The site on cellular retinoic acid-binding protein 1 from Clupeocephala posed a mixed chemical problem: a binder had to cover exposed phenylalanines and valines while accommodating the polar side chains and backbone groups between them. Nothing was measured in a laboratory; every structure and effect was computed.

Target sequence: MVDAFCGTWKLVDSQNFDEYMKALGVGFATRQVGNVTKPTVVIEQDGDKVVLKTQSTFRNTEVSAKLGEEFDETTPDDRHVKSTFSMEGDTFVQVQKWDGKETKFVREIKDGKLVATVTFEGVQAVRIYEKA

Starting minibinder, 77 residues: PSPEEEEEILEKLLEIIKEEGDKMPIEELIRLVVIIMKALGFSEEEIEEVKRRIRRNKRRGAKYAARLIERKRRARQ

Predicted structure:
Amino acid sequence: MVDAFCGTWKLVDSQNFDEYMKALGVGFATRQVGNVTKPTVVIEQDGDKVVLKTQSTFRNTEVSAKLGEEFDETTPDDRHVKSTFSMEGDTFVQVQKWDGKETKFVREIKDGKLVATVTFEGVQAVRIYEKA
Amino acid sequence: PSPEEEEEILEKLLEIIKEEGDKMPIEELIRLVVIIMKALGFSEEEIEEVKRRIRRNKRRGAKYAARLIERKRRARQ
């Protein structure tokens, strides 16, 4: 159920994120910003839509979509992707697709923390958030 | 984010410019400087002047950018 993910979550730990970004082809400047920022992620339900907000020093973004419905997204590293939200068991999953490539975000609740595992072509990063 | 958190992040980015600016590709240096300057509320005219200075002389332009950024940070405190 997506409601377990609802709340305001602050980044407290990030592992291998620079390598994940390098694999994606993210440029040096954008990677440095990504490496030093600690965003807040807000997850909400609005009717049958999931609202995901990312709030940080340099960029605030918001997307809203029904599970299973593809939506357009422009990433901080200027990829123009097609994204889909889904529930796979107890995990809240997002897949981004562009130019025949894809990256996957698997979010789960572990010990009251939001654990986001991001994967691109075998390169994996883990980002851990605590309830704010 | 808190004003204290913002200042910590800006300080880290500015240190990267000072320590690594000569070593990074010029377009990446410009991109990082522009990100910081926009976050600090510099005008488009100020940003374009800094870009011109960096393209004319990367090392001196980076030092110029760092000084402007530091002045703006202090004025906000």
């Amino acid at each position: 159920m997506v409601d377990a993910f609802c709340g305001t979550w602050k980044l407290v730990d990030s592992q291998n994120f620079d390598e994940y970004m390098k694999a994606l082809g993210v440029g040096f400047a954008t990677r440095q910003v990504g490496n030093v920022t600690k965003p807040t992620v807000v997850i909400e339900q609005d009717g049958d839509k999931v609202v995901l907000k990312t709030q940080s020093t340099f960029r605030n973004t918001e997307v809203s979509a029904k599970l299973g419905e593809e939506f357009d997204e422009t990433t901080p590293d200027d990829r123009h992707v097609k994204s889909t939200f889904s529930m796979e068991g107890d995990t809240f999953v997002q897949v981004q697709k562009w130019d025949g490539k894809e990256t996957k975000f698997v979010r789960e609740i572990k010990d009251g923390k939001l654990v986001a595992t991001v994967t691109f072509e075998g390169v994996q990063a883990v980002r851990i958030y605590e309830k704010a | 984010p808190s004003p204290e958190e913002e200042e910590e992040i800006l300080e880290k980015l500015l240190e990267i410019i000072k320590e690594e600016g000569d070593k990074m590709p010029i377009e990446e240096l410009i991109r990082l400087v522009v990100i910081i300057m926009k976050a600090l509320g510099f005008s488009e005219e100020e940003i374009e002047e800094v870009k011109r200075r960096i393209r004319r002389n990367k090392r001196r332009g980076a030092k110029y950018a760092a000084r402007l950024i530091e002045r703006k940070r202090r004025a906000r405190q």

The binder met the site mainly through its first two helices. Each candidate was built on the incumbent, the best design up to that point, and compared with it. Edits were carried forward only where stated.

The first candidate changed Leu13 to Ser in helix 1, where the leucine lay against target Gln32, Val33, Val36 and Phe58. Predicted affinity was much lower, and the binder could not be placed reliably. A small polar serine probably left this largely hydrophobic patch uncovered.

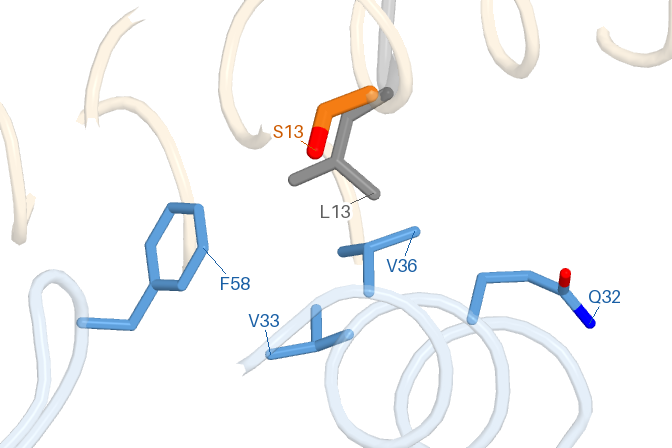
Leu13 to Ser, with the old side chain in gray, the new one in orange, and target Gln32, Val33, Val36 and Phe58 in blue. Each close-up shows one of several predicted models, with close polar atoms joined by dashes; some don't hold up in repeat predictions, and the text doesn't count them.

In helix 2, Arg31 to Lys altered a residue that touched target Ala29. Predicted binding was greatly improved, and this candidate became the incumbent. Lysine kept the charge and the contact, while binder Glu20 now reached target Phe28. The slimmer side chain may have fitted more easily beside the target helix.

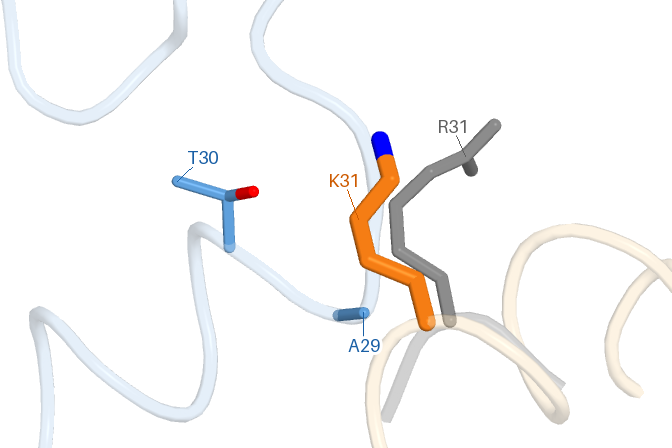
Arg31 to Lys beside target Ala29 and Thr30.

Ile9 to Glu put a charge in helix 1 where isoleucine had rested on target Thr37 and Phe58. The predicted effect was negative. Glutamate retained both contacts, added target Val36, and hydrogen-bonded to Thr57 and the Lys38 backbone. In this background, those bonds perhaps failed to repay the cost of stripping water from a carboxylate.

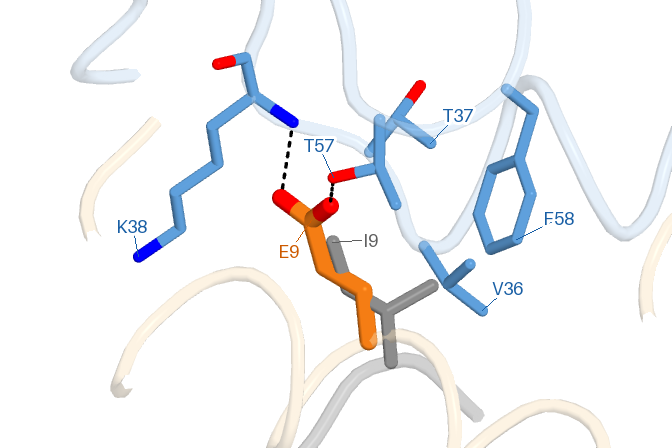
Ile9 to Glu among target Val36, Thr37, Lys38, Thr57 and Phe58.

The next candidate combined Glu28 to Thr with Lys31 to Arg in helix 2. Glu28 had contacted target Gly27 and Phe28 and hydrogen-bonded to the backbone of Phe28 and Ala29, while Lys31 had touched Ala29. The pair was predicted to bind far more weakly, with no dependable pose. Threonine was probably too short for those bonds, but the return to the less favored arginine could also have contributed.

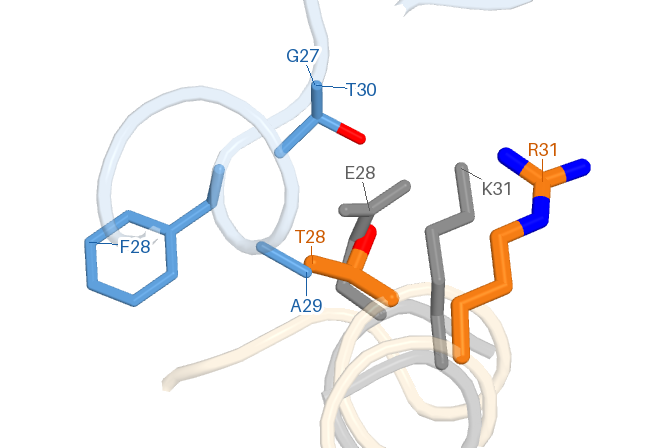
Glu28 to Thr and Lys31 to Arg, overlaid on the earlier pose near target Gly27 through Thr30.

Glu5 to Asp shortened the helix 1 side chain that formed a salt bridge with target Lys10. Predicted binding was essentially unchanged, and Glu5 stayed. Aspartate preserved the bridge, although binder Glu20 lost its contact with target Phe28. The flexible lysine could presumably meet an acid of either length.

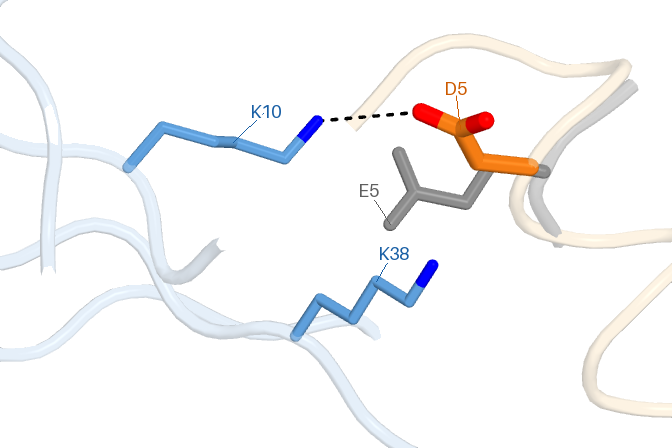
Glu5 to Asp near target Lys10 and Lys38.

Leu13 to Gly was paired with Ile35 to Val. The leucine had covered the hydrophobic patch, sharing target Val33 and Phe58 with Ile35 of helix 2. The predicted effect was strongly negative, and no clear binding arrangement emerged. Both edits removed nonpolar bulk, and glycine may also have loosened the helix, but their contributions could not be separated.

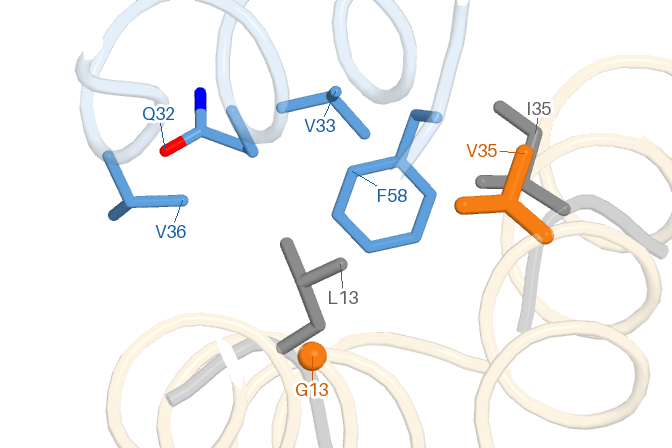
Leu13 to Gly and Ile35 to Val opposite target Gln32, Val33, Val36 and Phe58.

Glu28 to Asn replaced the acid bonded to the backbone of target Phe28 and Ala29 with a shorter, neutral amide. Predicted affinity was far lower. Asparagine touched only Phe28 and made neither bond, while binder Ile9, Leu13 and Ile16 lost contact with target Thr37, Val33 and Phe28, respectively. This suggested that Glu28 helped position the whole interface.

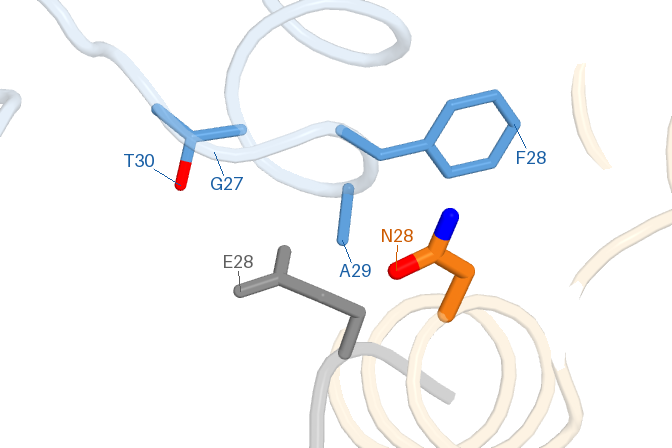
Glu28 to Asn beside target Gly27, Phe28, Ala29 and Thr30.

At the same backbone-bonding position, Glu28 to Trp introduced a large aromatic ring. Predicted binding was sharply reduced, and the binder's placement became uncertain. Extra hydrophobic surface apparently could not substitute for a carboxylate that accepts hydrogen bonds.

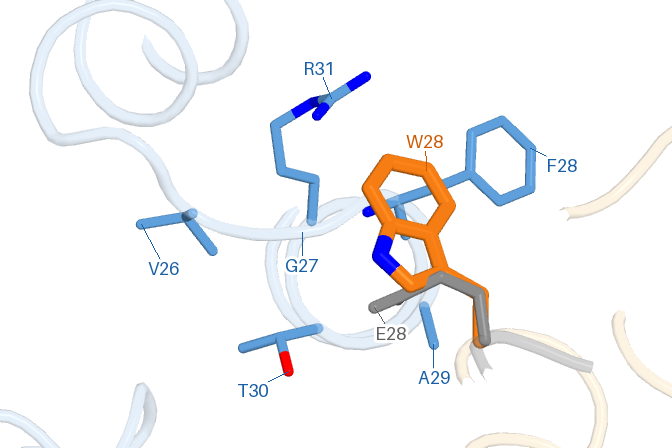
Glu28 to Trp, overlaid on the earlier pose near target Val26 through Arg31.

Leu13 to Pro again altered the residue covering target Gln32, Val33, Val36 and Phe58. This candidate was predicted to bind much more weakly. Proline reached only Val36, and binder Pro1, Ile9 and Glu20 parted from target Ser56, Thr37 and Phe28, respectively. Poorer coverage was the likely cause, possibly compounded by distortion of helix 1.

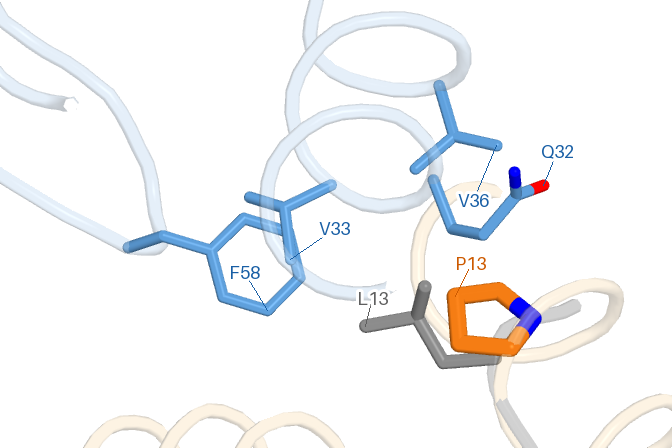
Leu13 to Pro facing target Gln32, Val33, Val36 and Phe58.

On the binder's second helix, Val33 to Ala trimmed a residue with no consistent target contact. Predicted affinity was higher, and Ala33 joined Lys31 in the incumbent. Alanine made no consistent contact either; binder Ile9 gained one with target Val36, and binder Glu20 lost its hold on target Phe28. These changes did not clearly explain the gain, which may have come from altered packing within the binder.

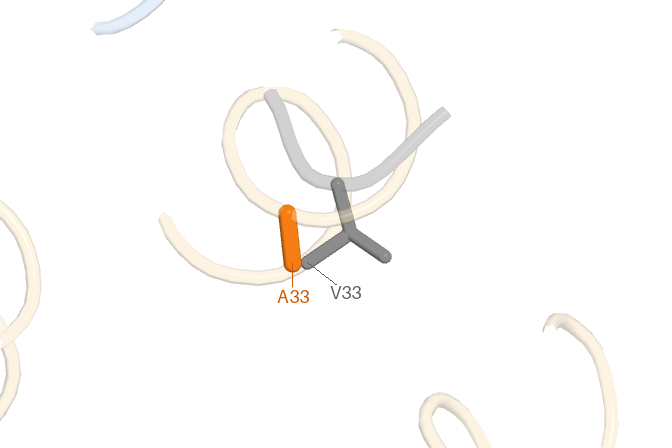
Binder Val33 to Ala, with no target residue near enough to be drawn.

Ile9 to Glu was then made in this incumbent, where isoleucine touched target Val36, Thr37 and Phe58. Predicted binding was greatly reduced. Glutamate now lay against target Phe28 and bonded to the Ala29 backbone, the spot Glu28 had held. The added acid may have competed for that spot and encouraged a poorer pose.

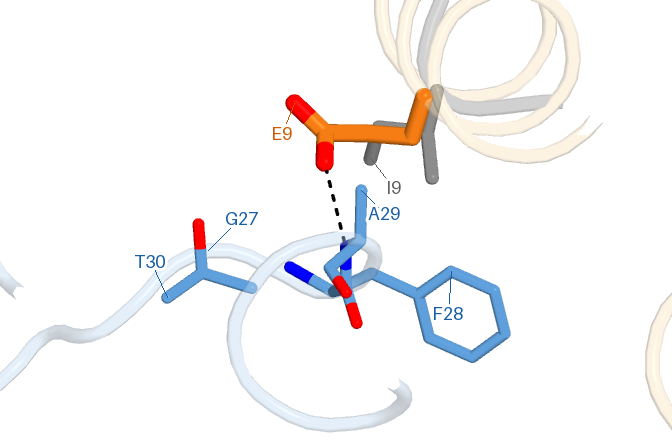
Ile9 to Glu near target Gly27 through Thr30, with the old binder overlaid on the new pose.

Lys12 to Leu and Glu28 to Met made two charged residues nonpolar. Lys12, in helix 1, had leaned on target Val36, and Glu28 had bonded to the target backbone. Predicted affinity was much lower, without a trustworthy pose. Loss of the carboxylate was a plausible cause, although neither edit was tested alone.

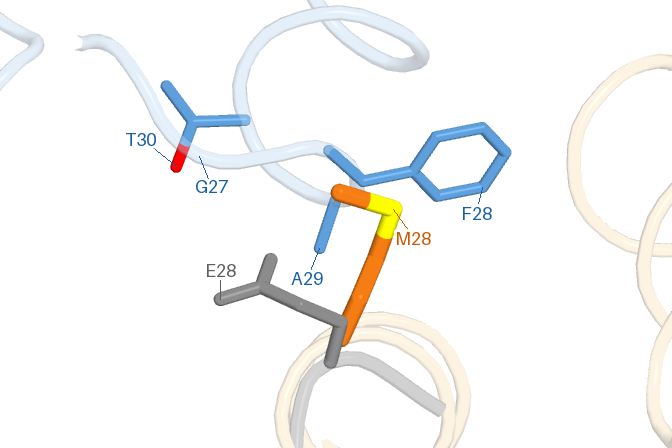
Glu28 to Met, overlaid on the earlier pose near target Gly27 through Thr30.

Glu28 to Lys reversed the charge facing the backbone of target Phe28 and Ala29. The predicted effect was strongly negative, and the pose was unresolved. These target residues begin a helix, where exposed backbone NH groups generally suit an acid, so lysine was probably a poor partner.

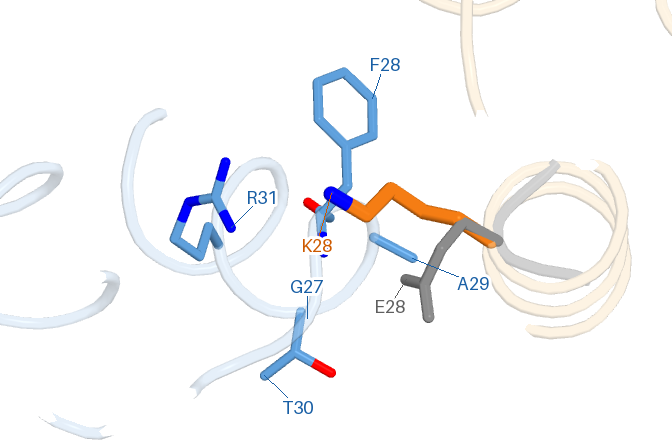
Glu28 to Lys, overlaid on the earlier pose near target Gly27 through Arg31.

Ile9 to Met came together with Met24 to Phe. Ile9 had contacted target Val36, Thr37 and Phe58, and Met24, in the loop between the helices, had touched target Phe28. The candidate was predicted to bind more weakly. Met9 lost Phe58, whereas Phe24 kept Phe28. Either the missing contact or the bulkier loop residue could have been responsible.

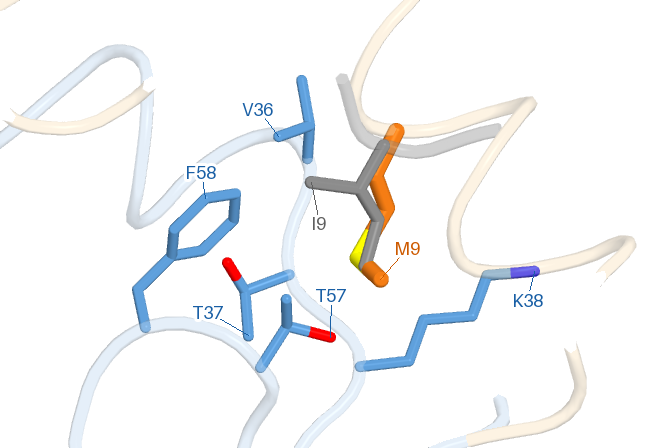
Ile9 to Met among target Val36, Thr37, Lys38, Thr57 and Phe58.

Lys12 to Ile placed a branched hydrocarbon where lysine had met target Val36. Predicted affinity was lower. The contact persisted and so did not explain the result; a flexible, charged residue may simply have suited this edge of the interface better.

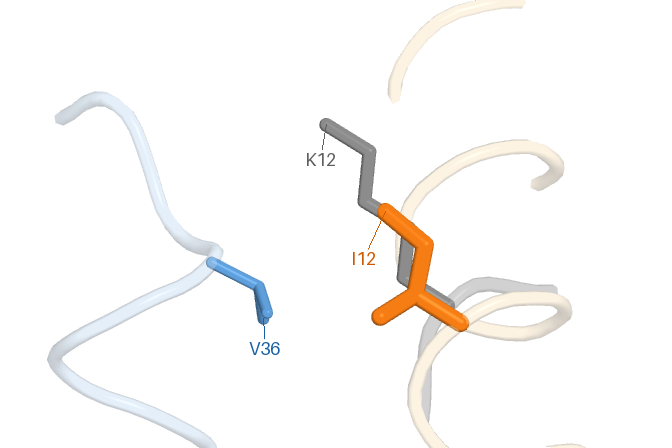
Lys12 to Ile beside target Val36.

Ile9 to Ala removed most of the side chain lying on target Val36, Thr37 and Phe58. The predicted effect was about neutral, and the incumbent stood. Alanine still touched Val36 and Phe58, while binder Pro1 lost contact with target Thr57. Bulk at position 9 appeared dispensable.

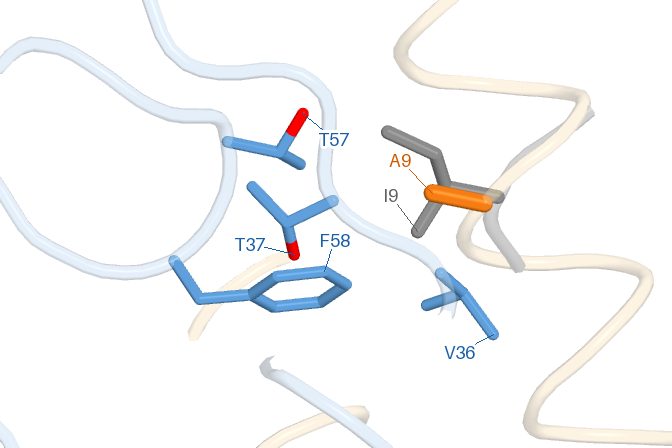
Ile9 to Ala near target Val36, Thr37, Thr57 and Phe58.

Glu7 to Asn was combined with Ile9 to Glu in helix 1. Glu7 had no lasting target contact, whereas Ile9 touched target Val36, Thr37 and Phe58. Predicted binding was improved, and both edits entered the incumbent. Glu9 kept those contacts and hydrogen-bonded to target Thr57 and the Lys38 backbone. Because Glu9 alone had been unfavorable, removing a nearby negative charge may have helped accommodate it. Asn7 was never tested alone, so the gain belonged to the pair.

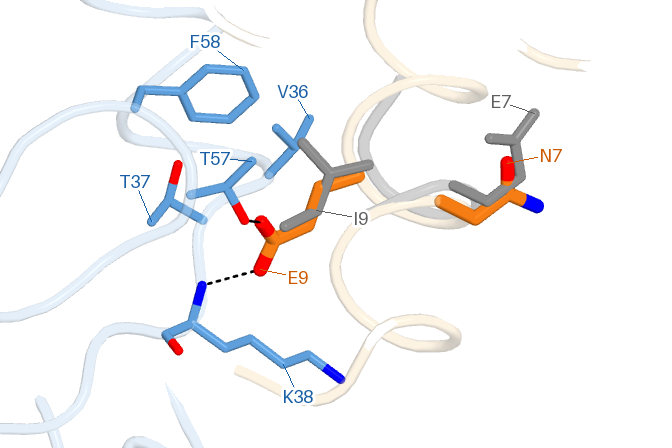
Ile9 to Glu and Glu7 to Asn, with target Val36, Thr37, Lys38, Thr57 and Phe58.

Leu13 to Val shortened the side chain spanning target Gln32, Val33, Val36 and Phe58 while keeping it nonpolar. Predicted binding was reduced. Valine reached only Phe58; binder Leu10 gained target Thr57 as binder Pro1 lost it, and Glu9 lost target Val36. The patch seemed to need leucine's reach as well as its hydrophobicity.

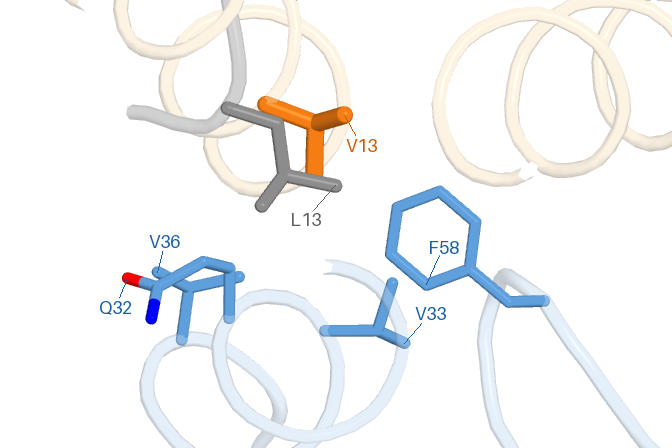
Leu13 to Val facing target Gln32, Val33, Val36 and Phe58.

The best design overall carried Glu7 to Asn, Ile9 to Glu, Arg31 to Lys and Val33 to Ala. Its predicted affinity was far higher than that of the start, and its interface was modelled with confidence.

Final sequence: PSPEEENEELEKLLEIIKEEGDKMPIEELIKLAVIIMKALGFSEEEIEEVKRRIRRNKRRGAKYAARLIERKRRARQ

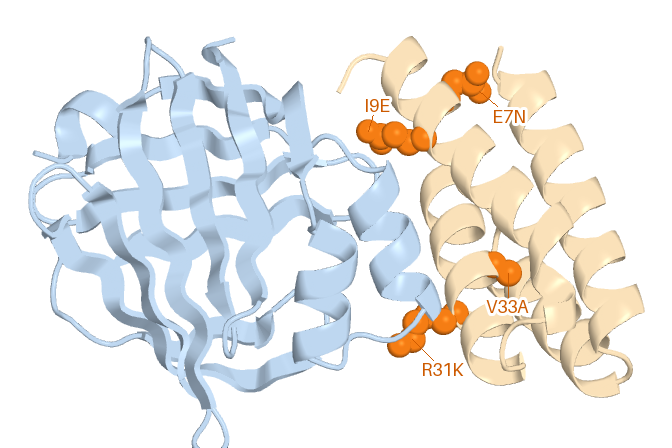
The final complex, with the target in pale blue, the binder in pale orange, and side chains that differ from the start as orange spheres.

The predictions favored a binder with two anchors: leucine at position 13, covering target Gln32, Val33, Val36 and Phe58, and glutamate at position 28, bonding to the backbone of target Phe28 and Ala29. Around them, binder Leu10, Ile35 and Ala39 met target Phe58, and binder Ile16 and Met24 met target Phe28, although their individual importance was not established. Lysine was preferred to arginine at position 31 and to isoleucine at 12, alanine was preferred to valine at 33, and either acid served at 5. Position 9 accepted isoleucine or alanine and favored glutamate only alongside Asn7. The predictions argued against introducing that glutamate alone, placing a smaller residue or proline at 13, or giving up the carboxylate at 28.